The target is a tRNA modification protein from Halapricum desulfuricans.

Target sequence: MTEAASEMDLDTLARVVTYQFGPDGAALFDDPDLEITRSTSGRPRQIIAPDGRLVTYSTTGRFTLGLAGGRRLHESLPHPDYRIVVGDESEPFVRDGKNVFAKFVREVDPNVRPGDEVLVTHHRGDLLAVGRAELPAGDMLDFETGMAVAVRDGAED

Starting minibinder sequence: MSLLEIKEEAAKKIAEYYIKNGLTSDVNIEEVVKKTAEYLAKNGIDVTDKKDAGRLEYAVHVALQ

Computed backbone of the complex, before any changes:
Amino acid sequence: MTEAASEMDLDTLARVVTYQFGPDGAALFDDPDLEITRSTSGRPRQIIAPDGRLVTYSTTGRFTLGLAGGRRLHESLPHPDYRIVVGDESEPFVRDGKNVFAKFVREVDPNVRPGDEVLVTHHRGDLLAVGRAELPAGDMLDFETGMAVAVRDGAED
Amino acid sequence: MSLLEIKEEAAKKIAEYYIKNGLTSDVNIEEVVKKTAEYLAKNGIDVTDKKDAGRLEYAVHVALQ
């Protein structure tokens, strides 16, 4: 069951997103039509905009990205923040929801750590997917094998 | 079935053969790519250009994860 987000909800969401993604992440919730679902304890759980799910508020106290949320962060966060950059060999697979492998990572935000929510982008700038980093940034660039990002949703195009 | 899907399924079949035959500990990705390309060629699908070669290699990584 969804309901309109309260001012108290929006204050909480703004603090979490700023902690997780920095001040430019607060743009994620600049929408007058946000709806939320709640846990059984009354906590906000899913935050939904007209274009889709923005985030889920996990039990760890951090957001996981929906594709709509990833699109908004892609617009608001400056490069290279939270980005994993791949090329033409990766693009159709990643858009189809396949994972990112370290061999194909061309660039990465050097501050990325395992467990971070990240944006997978094409080297020309297009958003390809959202997901969770599985390696720290240095290992993504150094490893010949291994999963760099567990893709949650691909941006079909 | 798209060309990308065909490449991915071929890579999966070749990878599964290596796993079934006990070759999991040191799977040679280059050899899997080569065998997959040979399989596709037998079925009239050419993957020799640079763009297709890179995507075939990606498909092999997907199959072996």

All structures and binding outcomes here are computed predictions, and none has been measured.

## Round 1

Does changing the binder's arginine 55 to glutamate and tyrosine 58 to isoleucine help or harm binding?

Result: Neither, really, as predicted binding is about the same. The starting design stays as the reference, the best so far.

The binder adopts a different pose. Arg55 and Tyr58 sit around the target's Phe93, whereas Glu55 forms a salt bridge with target Arg113, near the like-charged Asp116, and Ile58 meets target Tyr19, Gln20, Gly61 and Arg62. The tie therefore says little about what the original site tolerates.

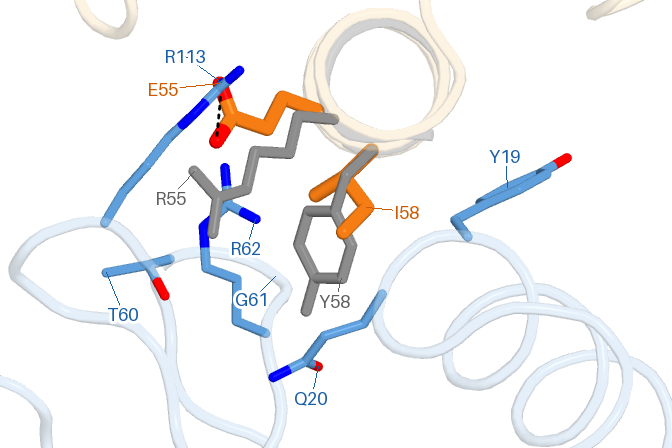
Arginine 55 to glutamate and tyrosine 58 to isoleucine, with the old binder laid onto the new pose: old side chains gray, new ones orange, and target residues, including Tyr19, Arg62 and Arg113, blue. These views use one predicted model apiece and draw its polar contacts as dashes; the description keeps to bonds found in a majority of the models.

## Round 2

Does tyrosine 58 to serine outperform the reference?

Result: No, it is predicted to underperform badly.

From the binder's third helix, Tyr58 contacts the target's Glu89, Ser90, Phe93, Phe101 and Phe104 and hydrogen-bonds to the backbone of Asn99. With serine, the binder cannot be placed reliably. Serine is probably too small to fill this aromatic pocket.

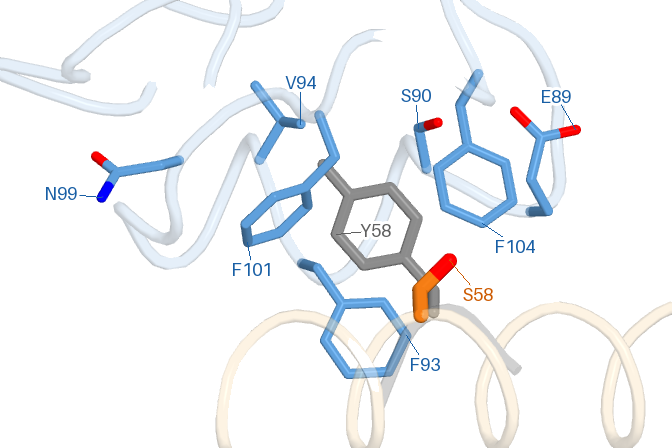
Tyrosine 58 to serine, laid onto the reference pose near target Phe93, Asn99, Phe101 and Phe104.

## Round 3

How would leucine 4 to tyrosine, with glutamine 65 to tryptophan, alter engagement with the target?

Result: It greatly weakens predicted engagement.

Tyr4 keeps leucine's contacts with target Pro92 and Phe93 and adds a hydrogen bond to Asp96. At the binder's end, Trp65 still touches target Phe101 and reaches Thr145, but loses glutamine's hydrogen bond to Asn99. That loss or the added bulk may be responsible.

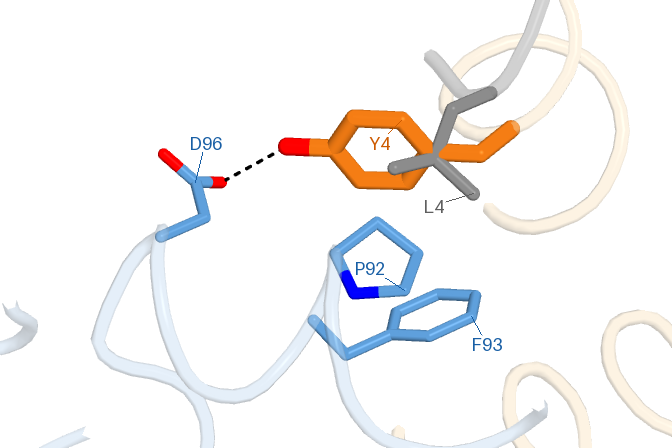
Leucine 4 to tyrosine, beside target Pro92, Phe93 and Asp96.

## Round 4

Leucine 4 to isoleucine: keep or toss?

Result: Either, since predicted binding hardly moves. The reference keeps leucine.

Both side chains reach from the first helix to target Pro92 and Phe93, suggesting that either hydrophobic shape serves. Binder Glu8 also ceases to lie near the like-charged target Asp96, without evident benefit.

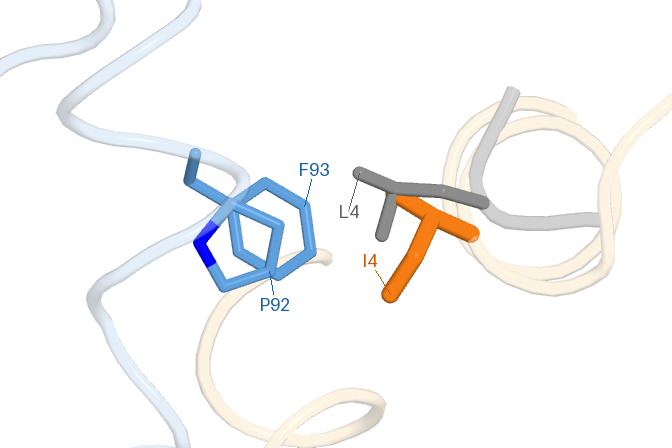
Leucine 4 to isoleucine, beside target Pro92 and Phe93.

## Round 5

With glutamate 57 to asparagine and tyrosine 58 to tryptophan, would you expect a stronger or weaker binder?

Result: Much weaker, by prediction.

No dependable pose emerges. Glu57 normally touches target Phe104 and forms a salt bridge with Lys103, which neutral asparagine cannot do. Tryptophan may also fit poorly in tyrosine's pocket; the two effects cannot be separated.

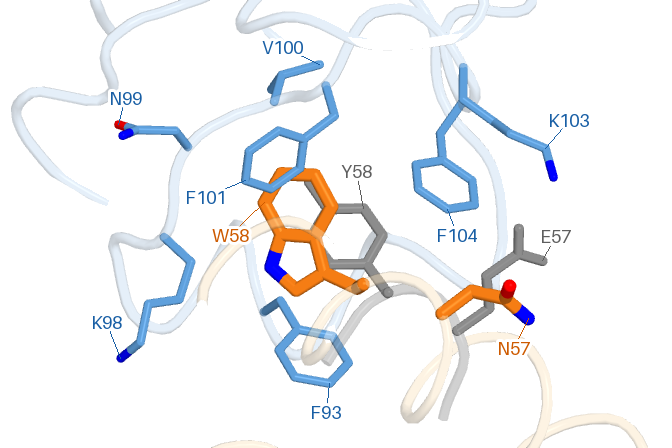
Glutamate 57 to asparagine and tyrosine 58 to tryptophan, laid onto the reference pose near target Phe93, Phe101, Lys103 and Phe104.

## Round 6

Does lysine 51 to threonine help or harm?

Result: It helps predicted binding, and this variant becomes the reference.

Lys51, in the third helix, has no lasting target contact, while Thr51 rests against target Asp88. The shorter side chain may settle more easily there. The gain comes even though binder Glu8 loses its salt bridge to target Lys98, and binder Tyr58 its contact with target Glu89.

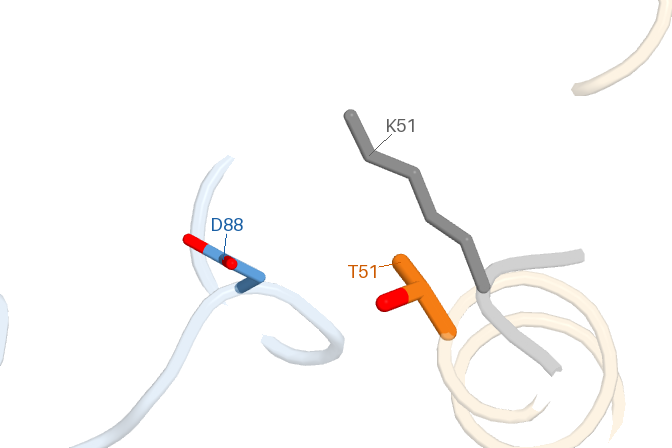
Lysine 51 to threonine, beside target Asp88.

## Round 7

Does histidine 61 to leucine, with glutamine 65 to asparagine, outperform the reference?

Result: No, its computed binding falls far short.

Leu61 preserves histidine's contacts with target Phe101 and Phe104, and binder Glu57 gains packing against target Lys103. Asn65 still touches target Phe101 but lacks the hydrogen bond to Asn99, perhaps because it is one carbon shorter. Either change could carry the cost.

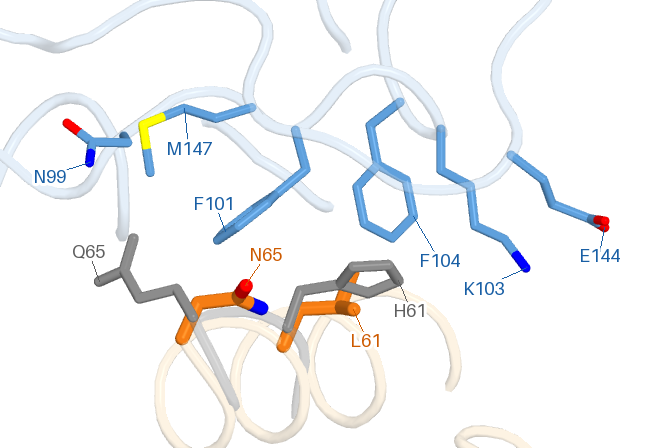
Histidine 61 to leucine and glutamine 65 to asparagine, near target Asn99, Phe101, Lys103 and Phe104.

## Round 8

What would glutamate 8 to lysine and asparagine 28 to histidine do to engagement?

Result: They strengthen modelled engagement, and both join Thr51 in the reference.

Lys8 touches target Phe93, as Glu8 does, and its positive charge may better suit the nearby target Asp96. Position 28, in the second helix, has no steady contact before or after, yet binder Asp26 now meets and hydrogen-bonds to target Thr145. Neither change can take the credit alone.

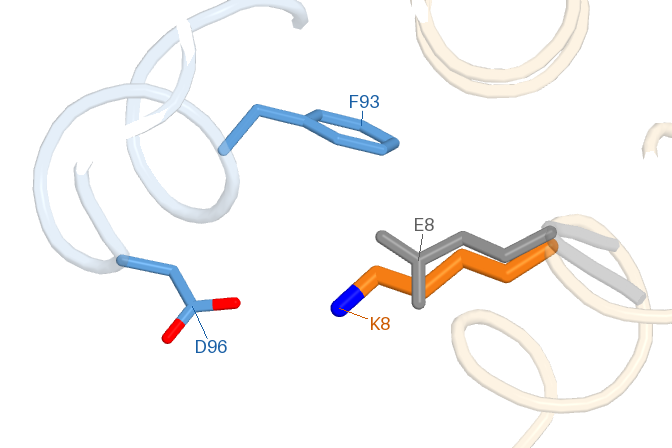
Glutamate 8 to lysine, near target Phe93 and Asp96.

## Round 9

Glycine 54 to alanine: keep or toss?

Result: Either, with predicted binding much the same. Glycine stays.

Gly54 only grazes target Glu89 and Phe104. Alanine's methyl group leans on Glu89, but binder Thr51 loses contact with target Asp88, possibly an even trade.

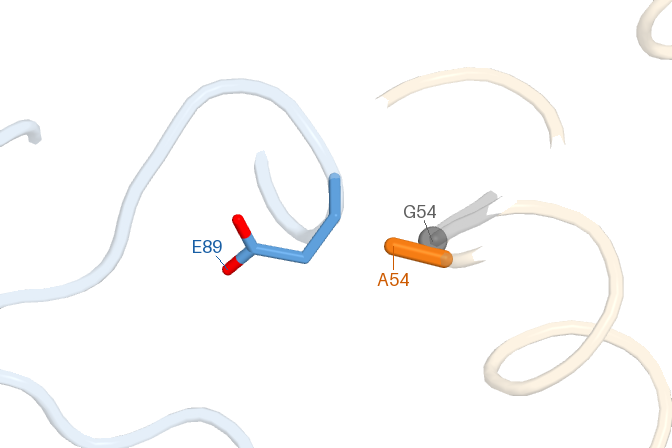
Glycine 54 to alanine, beside target Glu89.

## Round 10

Would glycine 54 to lysine plus alanine 59 to tyrosine make a stronger or weaker binder?

Result: Far weaker, in the prediction.

The variant finds no convincing pose. Gly54 lies close to the target surface and Ala59 sits directly against target Phe93, so large replacements plausibly keep the helix from seating.

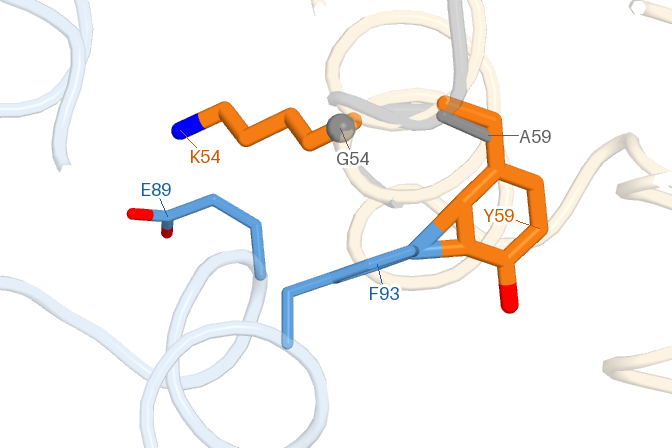
Glycine 54 to lysine and alanine 59 to tyrosine, with target Glu89 and Phe93.

## Round 11

Does serine 2 to threonine help or harm?

Result: Neither, really, by computation, and the reference stands.

Neither residue makes steady target contact from this loop, so the extra methyl group probably has nothing to act on.

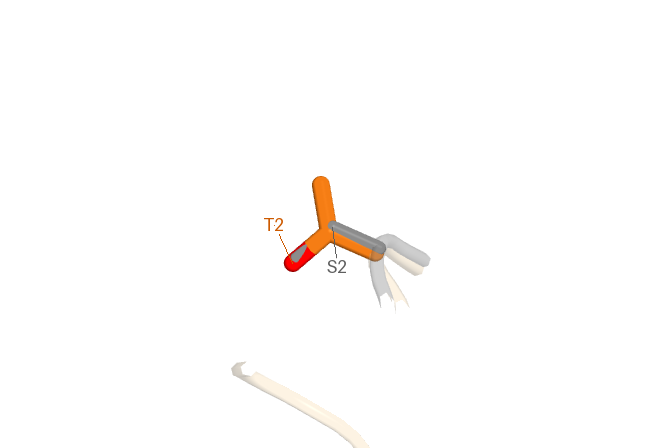
Serine 2 to threonine, with no target residue close enough to draw.

## Round 12

Does alanine 53 to lysine outperform the reference?

Result: No, they are predicted to perform alike, and alanine stays.

Although it belongs to the main binding helix, position 53 holds no target contact with either residue. That likely explains why added length and charge are tolerated.

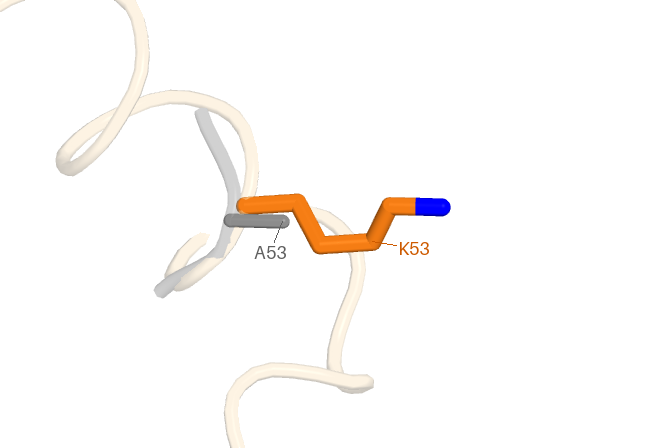
Alanine 53 to lysine, with no target residue near enough to show.

## Round 13

How would arginine 55 to glutamine and histidine 61 to methionine affect engagement?

Result: They leave predicted engagement about unchanged and are not carried forward.

Gln55 keeps arginine's hydrogen bond to the target's Asp88 backbone and its contacts with Glu89 and Phe93, losing Pro92. Met61 retains target Phe101 but not Phe104. Binder Ile29 leaves target Thr145, and binder Gln65 loses its hydrogen bond to target Asn99, so that bond alone probably cannot explain rounds 3 and 7.

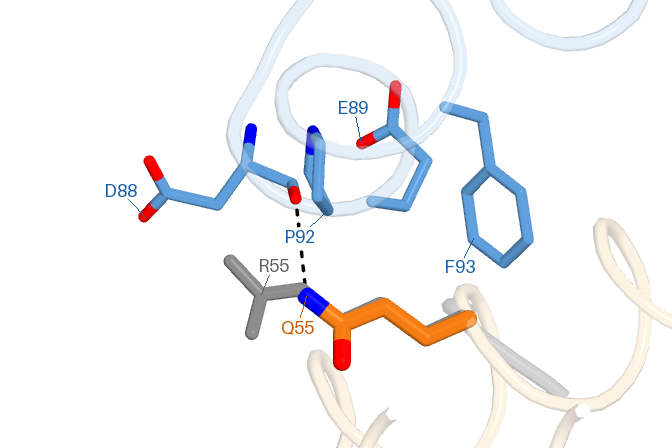
Arginine 55 to glutamine, beside target Asp88, Glu89, Pro92 and Phe93.

## Round 14

Arginine 55 to alanine with tyrosine 58 to tryptophan: keep or toss?

Result: Toss; predicted binding worsens sharply.

Ala55 loses the hydrogen bond to target Asp88 and merely brushes Glu89 and Phe93. Trp58 spreads to target Glu89, Val94 and Val100, and hydrogen-bonds to Ser90 instead of the Asn99 backbone. Meanwhile, binder Ile29, His61 and Val62 lose target Thr145, Phe104 and Phe101, respectively. The larger ring may gain its contacts at their expense, though losing arginine could also matter.

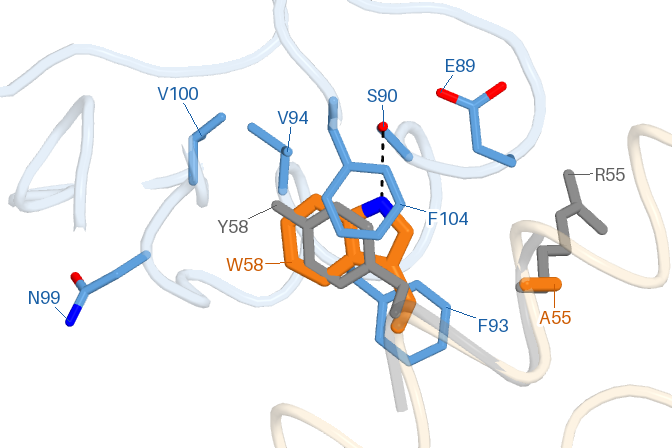
Arginine 55 to alanine and tyrosine 58 to tryptophan, near target Glu89, Ser90, Phe93 and Phe104.

## Round 15

In the current reference, would tyrosine 58 to serine give a stronger or weaker binder?

Result: Again, a far weaker one is predicted.

Tyrosine's aromatic packing and its hydrogen bond to target Asn99 give way to an uncertain pose. The changes adopted since round 2 apparently cannot compensate.

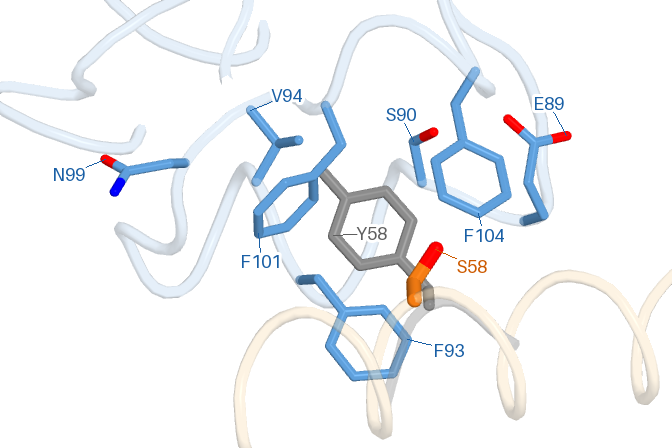
Tyrosine 58 to serine, laid onto the reference pose beside target Phe93, Asn99, Phe101 and Phe104.

## Round 16

Does alanine 59 to threonine help or harm?

Result: It harms predicted binding severely.

Thr59 still touches target Phe93, but binder Ile29 loses target Thr145, and binder Gln65 its hydrogen bond to target Asn99. Round 13 tolerates those same losses, so contacts do not fully explain the drop. A branched, polar side chain may fit poorly against the ring.

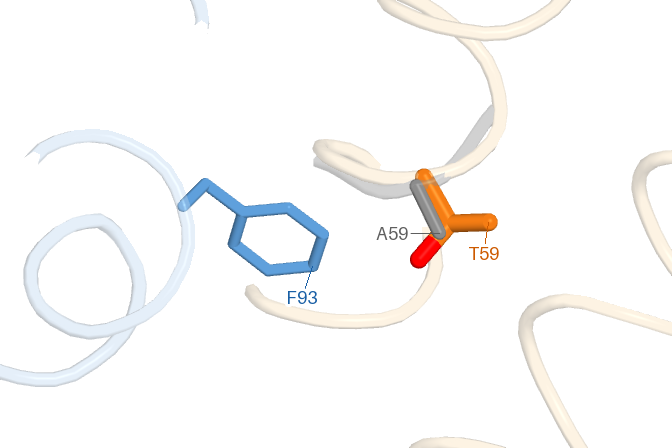
Alanine 59 to threonine, beside target Phe93.

## Round 17

Does arginine 55 to leucine, with alanine 59 to phenylalanine, outperform the reference?

Result: No, it is predicted to underperform by a wide margin.

No reliable pose appears. Leucine's side chain cannot replace arginine's hydrogen bond to target Asp88, and phenylalanine probably crowds target Phe93 where alanine fits.

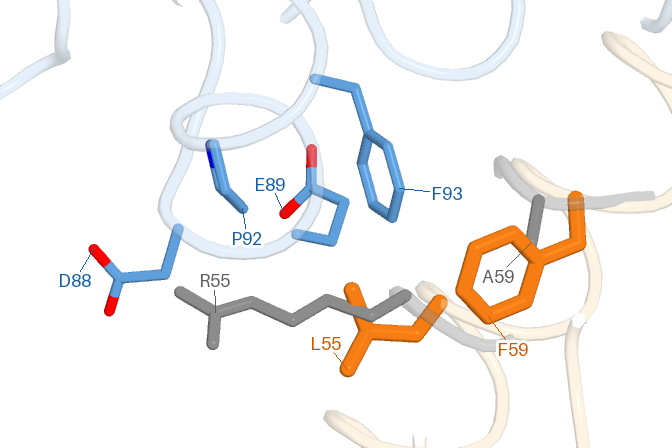
Arginine 55 to leucine and alanine 59 to phenylalanine, with target Asp88, Glu89, Pro92 and Phe93.

## What does this target want?

The best design comes from round 8 and carries lysine 51 to threonine, glutamate 8 to lysine and asparagine 28 to histidine. It is predicted to bind far better than the starting design, with a confidently modelled interface.

Final sequence: MSLLEIKKEAAKKIAEYYIKNGLTSDVHIEEVVKKTAEYLAKNGIDVTDKTDAGRLEYAVHVALQ

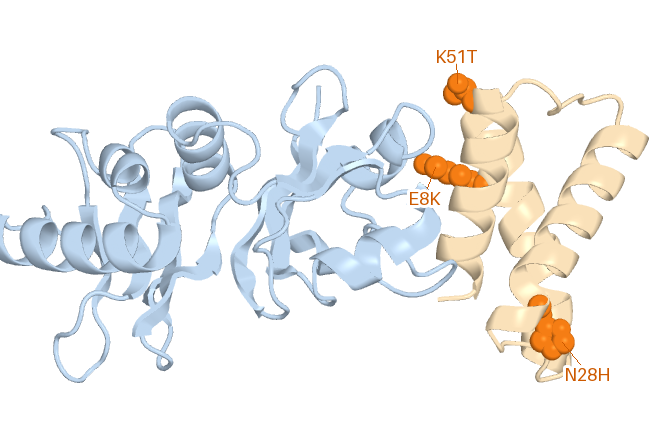
The final complex, with the target pale blue, the binder pale orange and side chains that differ from the start as orange spheres.

The predictions favor a helix laid across the target's Phe93, Phe101 and Phe104. Binder Tyr58 anchors it with aromatic packing and a hydrogen bond to the target backbone, while positions 54 and 59 stay small. Position 55 suits a long hydrogen-bond donor, arginine or glutamine, reaching the target's Asp88 backbone. Leucine or isoleucine at 4, with His61 and Val62, covers more of the hydrophobic patch.

Around the rim, the favored design pairs binder Thr51 with target Asp88, binder Glu57 with target Lys103, binder Gln65 with target Asn99, and binder Asp26 with target Thr145. The binder's Lys8 and His28 are supported only as a pair.

The predictions argue against serine at 58 and against enlarging Ala59. Tryptophan at 58 and replacements for Gln65 also fare badly, though only tested alongside other changes. Extra contacts alone are no sign of better predicted binding.